Minibinder edits against a WYL domain-containing protein

Target, a WYL domain-containing protein: MLEKYVGQIVEIVYMDRKGKLSHRQIEVHRVQNGLIRATCLQTGQPRVFRLDHVLAWHPVTRTA

Starting minibinder: SARARRAIRDNTRIMVDIAISLAPKMSEARLRRDFRAMLNKLLALVAKRAGGGRSPAVRAFLRRLLRRSHREFERRLPRQLRRMANQ

The predicted pose of the binder on its target:
């Protein structure tokens, strides 16, 4: 499902390796082999996220 | 440990905060469903890190935390919905 949003910005709730939760906006570049290659918009840096540690996600949309 | 339990409690507090902040972006029904799913997944990941969650003490702690987190979410959501309606 998240694979359908390559090239787009999504919000994720993510648990990192140390067990810390974060809420981030990411631009999704690739979803493959259980990994998300993305740019974290808060830092501007590329990062790899584990798909199984994404607790929730949704596309960034504006309310009409 | 007490430090680990505090960190887990802090995570559930953060999750309730995030869920409440999502109220303007989705229907109430979707938000409730997504919150339940997020909380269950968080607690499953926590149980996995604690050695699979078979310890009765760990399970009891996580069950209490699940109930507390749902209670806090249910307490805060109507207040947020009223704020949105009053704009």
């Amino acid at each position: 499902m998240l694979e359908k949003y390559v090239g787009q910005i999504v919000e994720i709730v993510y648990m990192d390796r140390k067990g810390k939760l974060s809420h981030r906006q990411i631009e999704v570049h690739r979803v493959q082999n259980g990994l998300i290659r993305a740019t974290c918009l808060q830092t501007g840096q590329p990062r790899v996220f584990r798909l199984d540690h994404v607790l929730a996600w949704h596309p960034v949309t504006r309310t009409a | 440990s007490a430090r680990a339990r505090r960190a887990i409690r802090d995570n559930t507090r953060i999750m309730v905060d995030i869920a409440i902040s999502l109220a303007p972006k989705m229907s109430e029904a979707r938000l409730r469903r997504d919150f339940r799913a997020m909380l269950n997944k968080l607690l499953a990941l926590v149980a996995k890190r604690a050695g699979g969650g078979r310890s009765p003490a760990v399970r009891a702690f996580l069950r209490r935390l699940l109930r507390r987190s749902h209670r806090e979410f249910e307490r805060r959501l109507p207040r947020q919905l009223r704020r949105m309606a009053n704009q």

All structures and binding outcomes described here are computed predictions, not measurements.

1. Q: What does V46L, in the binder's second helix, do to the starting sequence? A: It is expected to enhance affinity. V46 has no consistent contact with the target, whereas leucine reaches target M15. The longer hydrophobic side chain probably closes a gap that valine cannot span. This design becomes the parent sequence, the best so far and the basis for comparison.

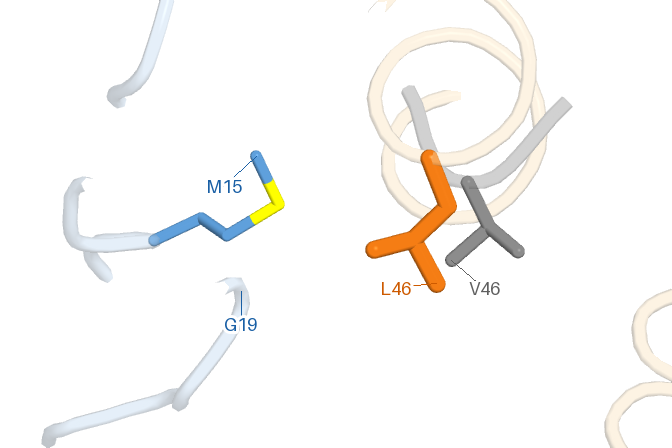
V46L near target M15 and G19, with the old side chain in gray, the new one in orange and target residues in blue. Dashes in these pictures mark polar contacts in a single prediction; the discussion ignores those that don't recur across predictions.

2. Q: How does R49Y, a turn further along helix 2, compare with the parent sequence? A: Affinity is expected to stay about the same. Arginine hydrogen-bonds to the backbone of target R17 and K18 and lies against K18 and G19. Tyrosine instead meets target M15 and H53, hydrogen-bonding to the latter, while binder L46 loses its contact with target M15. The gains and losses appear to cancel, and R49 stays.

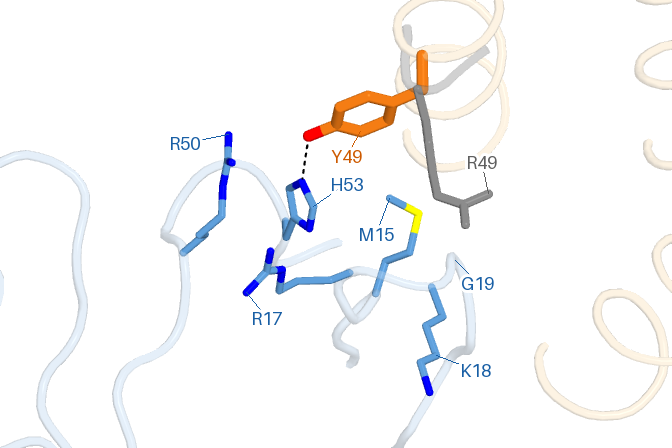
R49Y with target M15, R17, K18, G19 and H53.

3. Q: What happens when R49E reverses the charge at that position? A: The edit is expected to reduce affinity. Glutamate gives up arginine's contacts with target R17 through G19 and hydrogen-bonds to target H53. Tyrosine forms a bond there too, but adds packing that glutamate lacks, which may explain the difference. The parent sequence keeps R49.

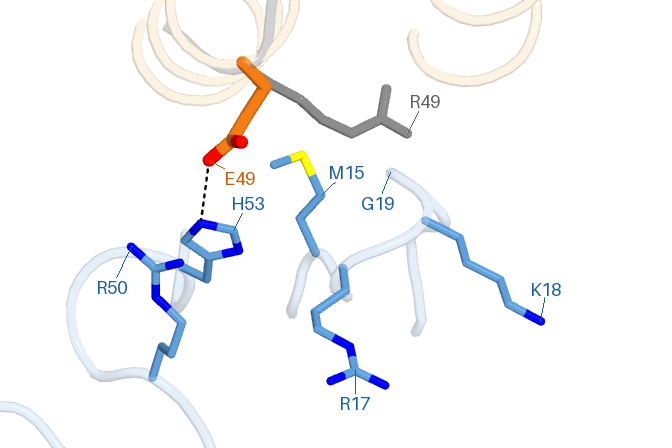
R49E with target M15, R17, K18, G19 and H53.

4. Q: What is the effect of M38Y, earlier in helix 2? A: A large reduction in affinity is expected. M38 nestles against target V13, L55 and A56, a hydrophobic patch on the strands. With tyrosine, the binder cannot be placed reliably on the target, so there are no new contacts to interpret. A rigid ring with a polar tip may not fit where flexible methionine does. M38 is retained.

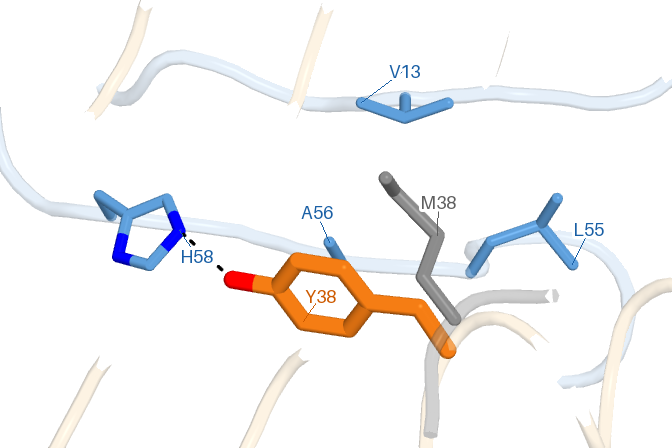
M38Y beside target V13, L55, A56 and H58.

5. Q: How does N11M, in helix 1, fare? A: It is expected to enhance affinity greatly. Both side chains contact target L21, and methionine is plausibly a better partner for leucine than a polar amide is. The contacts alone do not explain the size of the gain, since binder M15 loses touch with target L21, as does binder L46 with target M15. N11M joins V46L in the parent sequence.

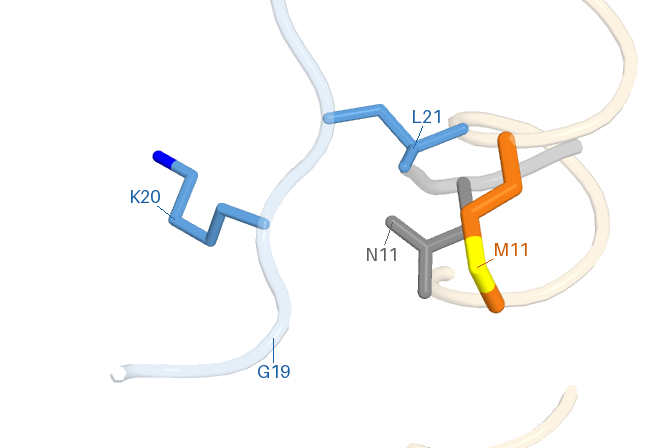
N11M beside target G19, K20 and L21.

6. Q: What follows from I14N, one turn along helix 1? A: Affinity is expected to be sharply reduced. Isoleucine rests on target L21, and asparagine keeps that contact while adding a hydrogen bond to its backbone. The surroundings shift, however: binder M15 and I18 gain contact with target L21, and I18 with target S22, while binder M11 leaves target L21 and binder R49 lets go of target K18. The new bond apparently cannot repay the lost hydrophobic surface and the rearrangement, so I14 stays.

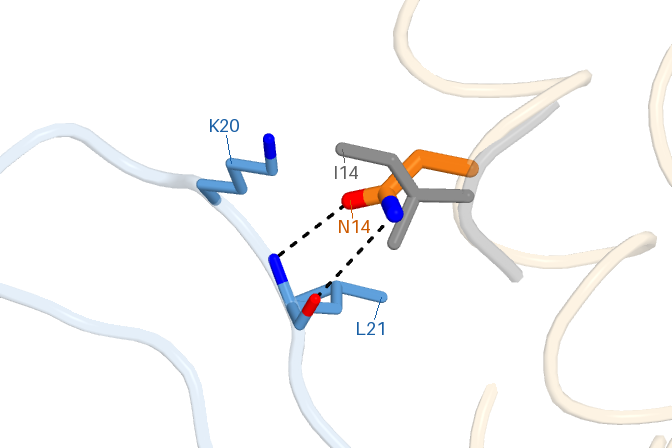
I14N near target K20 and L21, with the old binder superimposed on the new pose.

7. Q: What does R30K, near the start of helix 2, change? A: Little or no change in affinity is expected. Arginine only grazes target H58, and lysine makes no lasting contact. The edit preserves the positive charge at a peripheral position, where there is probably little to lose. It is not carried forward.

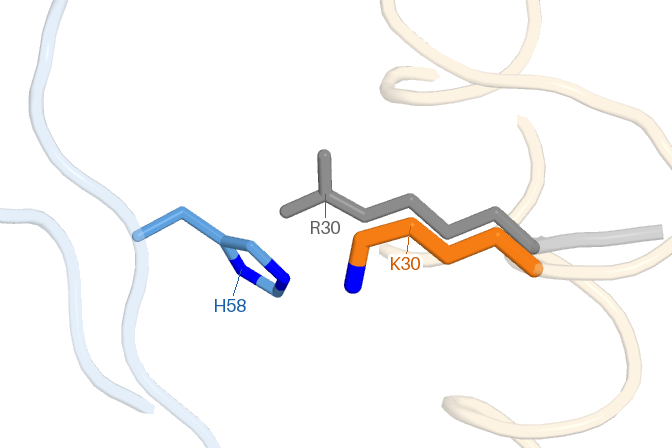
R30K with target H58.

8. Q: How does L45N, in helix 2, affect the design? A: This edit is expected to reduce affinity substantially. Leucine sits among target M15, H53 and L55. Asparagine keeps only the M15 contact from that group and hydrogen-bonds to the backbone of target D52. As at binder position 14, a backbone hydrogen bond seems a poor exchange for hydrophobic packing. L45 remains.

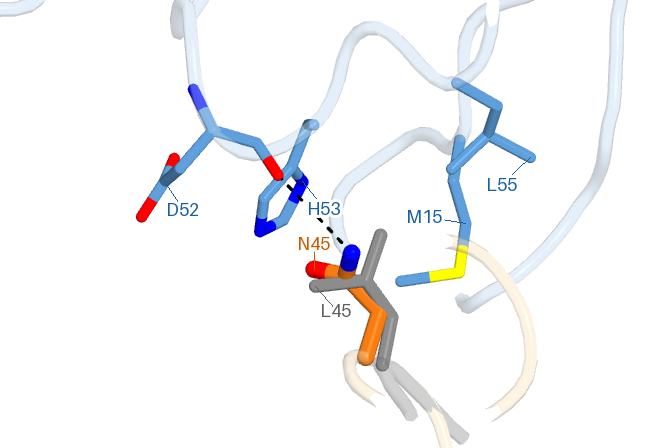
L45N among target M15, D52, H53 and L55.

9. Q: What comes of placing an aromatic ring in helix 1 with I18F? A: Enhanced affinity is expected. Isoleucine touches target V13 and H23, and phenylalanine keeps both while extending to target E11, A56 and W57. Elsewhere, binder I14 gains contact with target S22, and binder L46 returns to target M15. The broad ring probably covers the face of the strands more fully. The parent sequence now carries N11M+I18F+V46L.

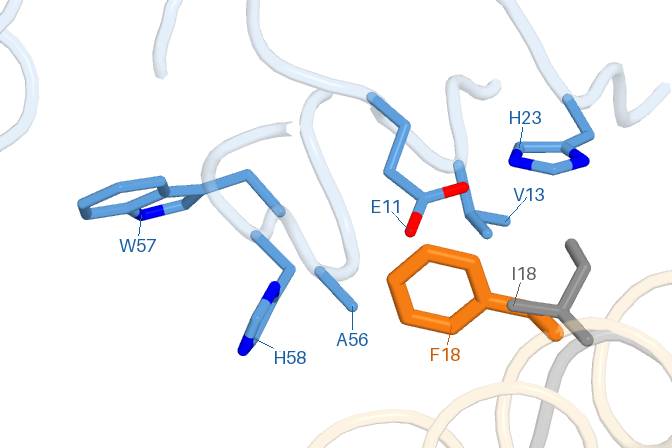
I18F with target E11, V13, H23, A56 and W57.

10. Q: What does F18Y do by adding a hydroxyl to that ring? A: It is expected to leave affinity essentially unchanged. Tyrosine still covers target E11, V13, H23 and A56, but hydrogen-bonds to the backbone of target W57 instead of packing against that residue. The bond may only offset the cost of taking the hydroxyl out of water. F18 is kept.

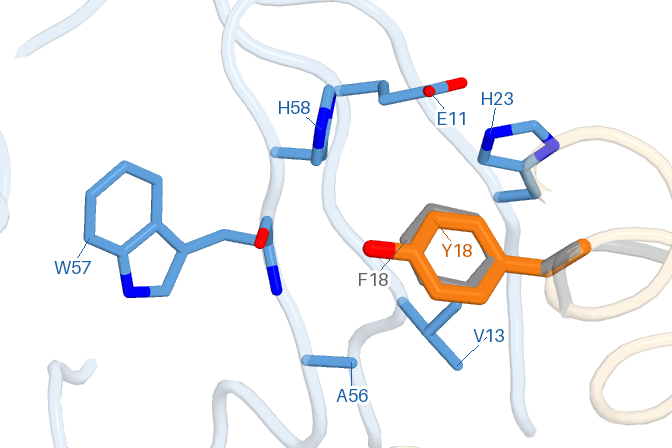
F18Y with target E11, V13, H23, A56 and W57.

11. Q: How does the design respond to L42A, in helix 2? A: Expected affinity is about that of the parent sequence. Leucine contacts target L21 and L55, whereas alanine merely brushes target M15 and L55. Meanwhile, the binder's own M15 regains contact with target L21, which may compensate. A hydrophobic residue in the interface is thus not always essential to the prediction. L42 stays.

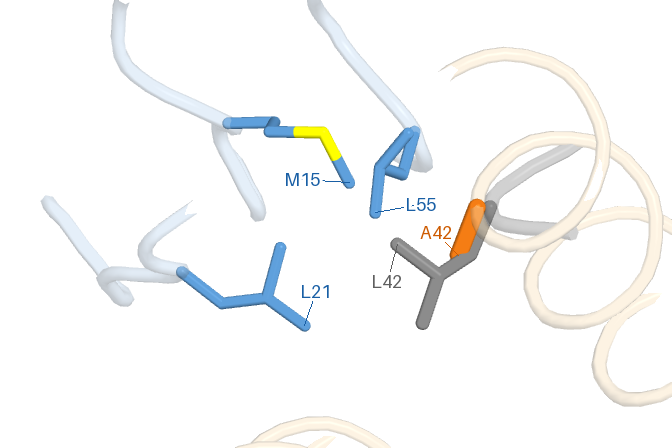
L42A near target M15, L21 and L55.

12. Q: What is the result of K25S, at the end of helix 1? A: No appreciable shift in affinity is expected. Lysine has only glancing contact with target H58 and T61, and serine with H58. K25 forms a salt bridge with target E11 in the starting design but not in the current parent sequence, which may be why its charge is dispensable. The edit is not adopted.

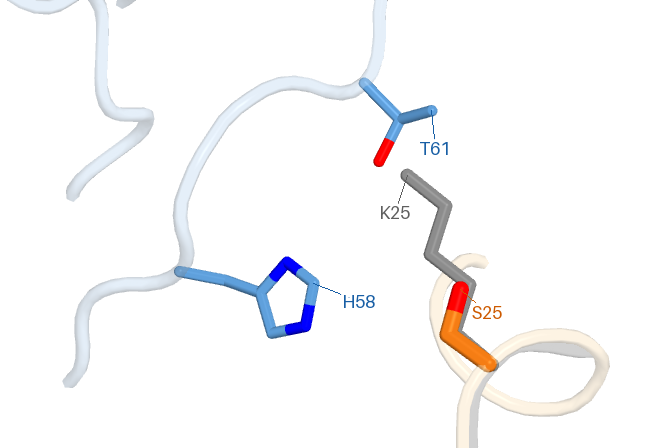
K25S near target H58 and T61.

13. Q: Where does R49F, in helix 2, leave the design? A: Affinity is expected to hold steady. Arginine's hydrogen bonds to the backbone of target R17 and K18 disappear, and phenylalanine lies against target M15, R17, G19 and H53. Together with R49Y and R49E, this suggests that broad aromatic packing can replace arginine's interactions, while glutamate's hydrogen bond cannot. R49 is retained.

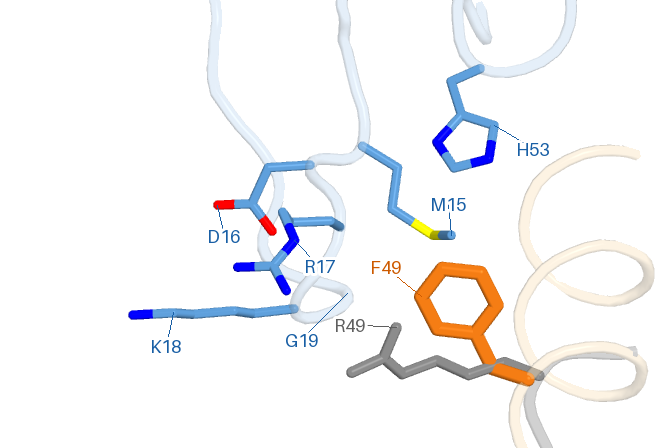
R49F with target M15, R17, K18, G19 and H53.

14. Q: What does R71A, in helix 3, do? A: The expected effect on affinity is neutral. Neither arginine nor alanine engages the target consistently, which fits an interface built from the other two helices. The parent sequence is unchanged.

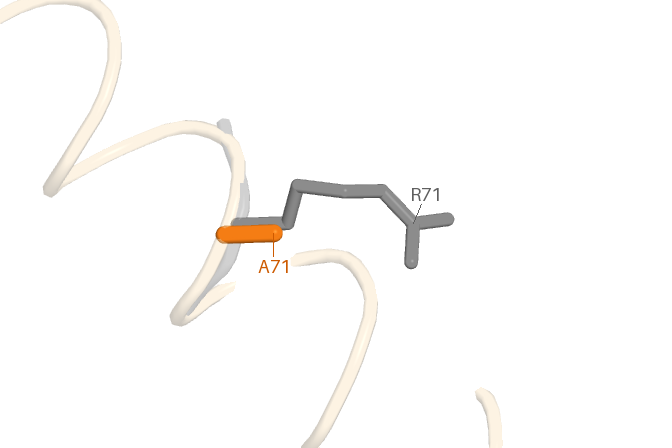
R71A, with no target residue near enough to be shown.

15. Q: How does F18S, in helix 1, compare with the parent sequence? A: It is expected to leave affinity about the same. Serine keeps contact with target H23 but loses target E11, V13, A56 and W57. Binder L46 also parts from target M15, and binder R49 from target G19. The contacts do not explain this result, and it cautions against crediting the gain from I18F to ring coverage alone. F18 stays.

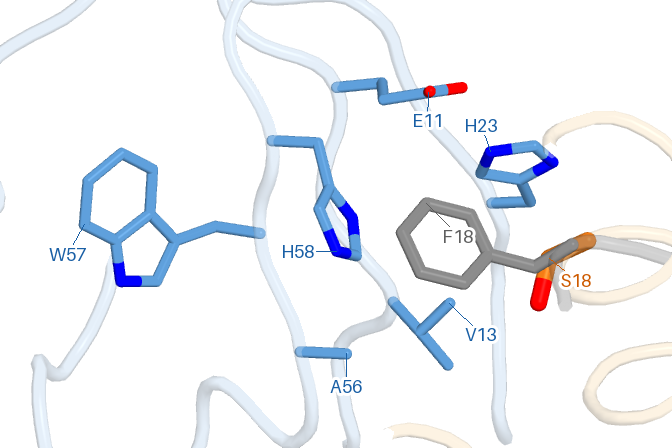
F18S with target E11, V13, H23, A56 and W57.

16. Q: What happens with K25H, at the end of helix 1? A: Affinity is expected to be much as before. Histidine settles against target H58, whereas lysine only skims H58 and T61. Closer contact at this edge of the site seems to add little, and K25 is kept.

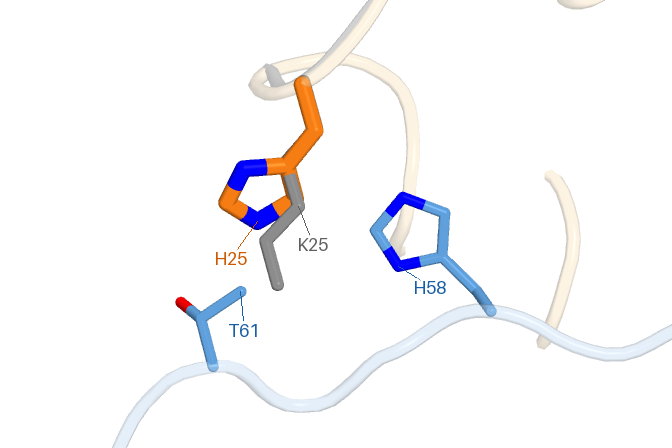
K25H near target H58 and T61.

The best design overall carries N11M+I18F+V46L. It is expected to have greatly enhanced affinity relative to the start, and its interface is modelled with confidence.

Final sequence: SARARRAIRDMTRIMVDFAISLAPKMSEARLRRDFRAMLNKLLALLAKRAGGGRSPAVRAFLRRLLRRSHREFERRLPRQLRRMANQ

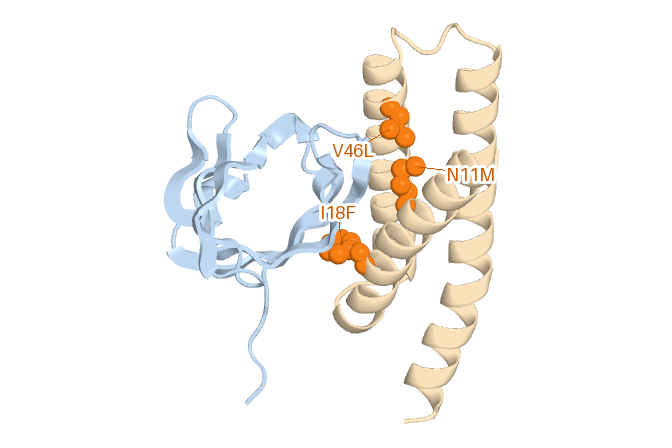
The whole final complex, with the target in pale blue, the binder in pale orange and the side chains changed by N11M+I18F+V46L as orange spheres.

Against this target, the predictions favor a mostly hydrophobic face on binder helices 1 and 2, laid across the target's strands. On helix 1, they favor methionine at position 11 and isoleucine at 14, both against target L21. At position 18, near target V13 and H23, phenylalanine is preferred to isoleucine, though tyrosine and serine do about as well as phenylalanine, so a ring is not required.

On helix 2, they favor methionine at 38 against target V13, L55 and A56, and leucines at 45 and 46 around target M15. Position 49 accepts either arginine, which bonds to the backbone of the target's R17 and K18 loop, or an aromatic ring that reaches target M15 and H53. Binder L22 contacts target H58, and binder K41 hydrogen-bonds to the backbone of target V54, but neither is varied here. The edits tried at binder positions 25, 30, 42 and 71 make little predicted difference.

The predictions disfavor tyrosine at 38, glutamate at 49, and asparagine at 14 or 45, even where the polar side chain forms a new hydrogen bond.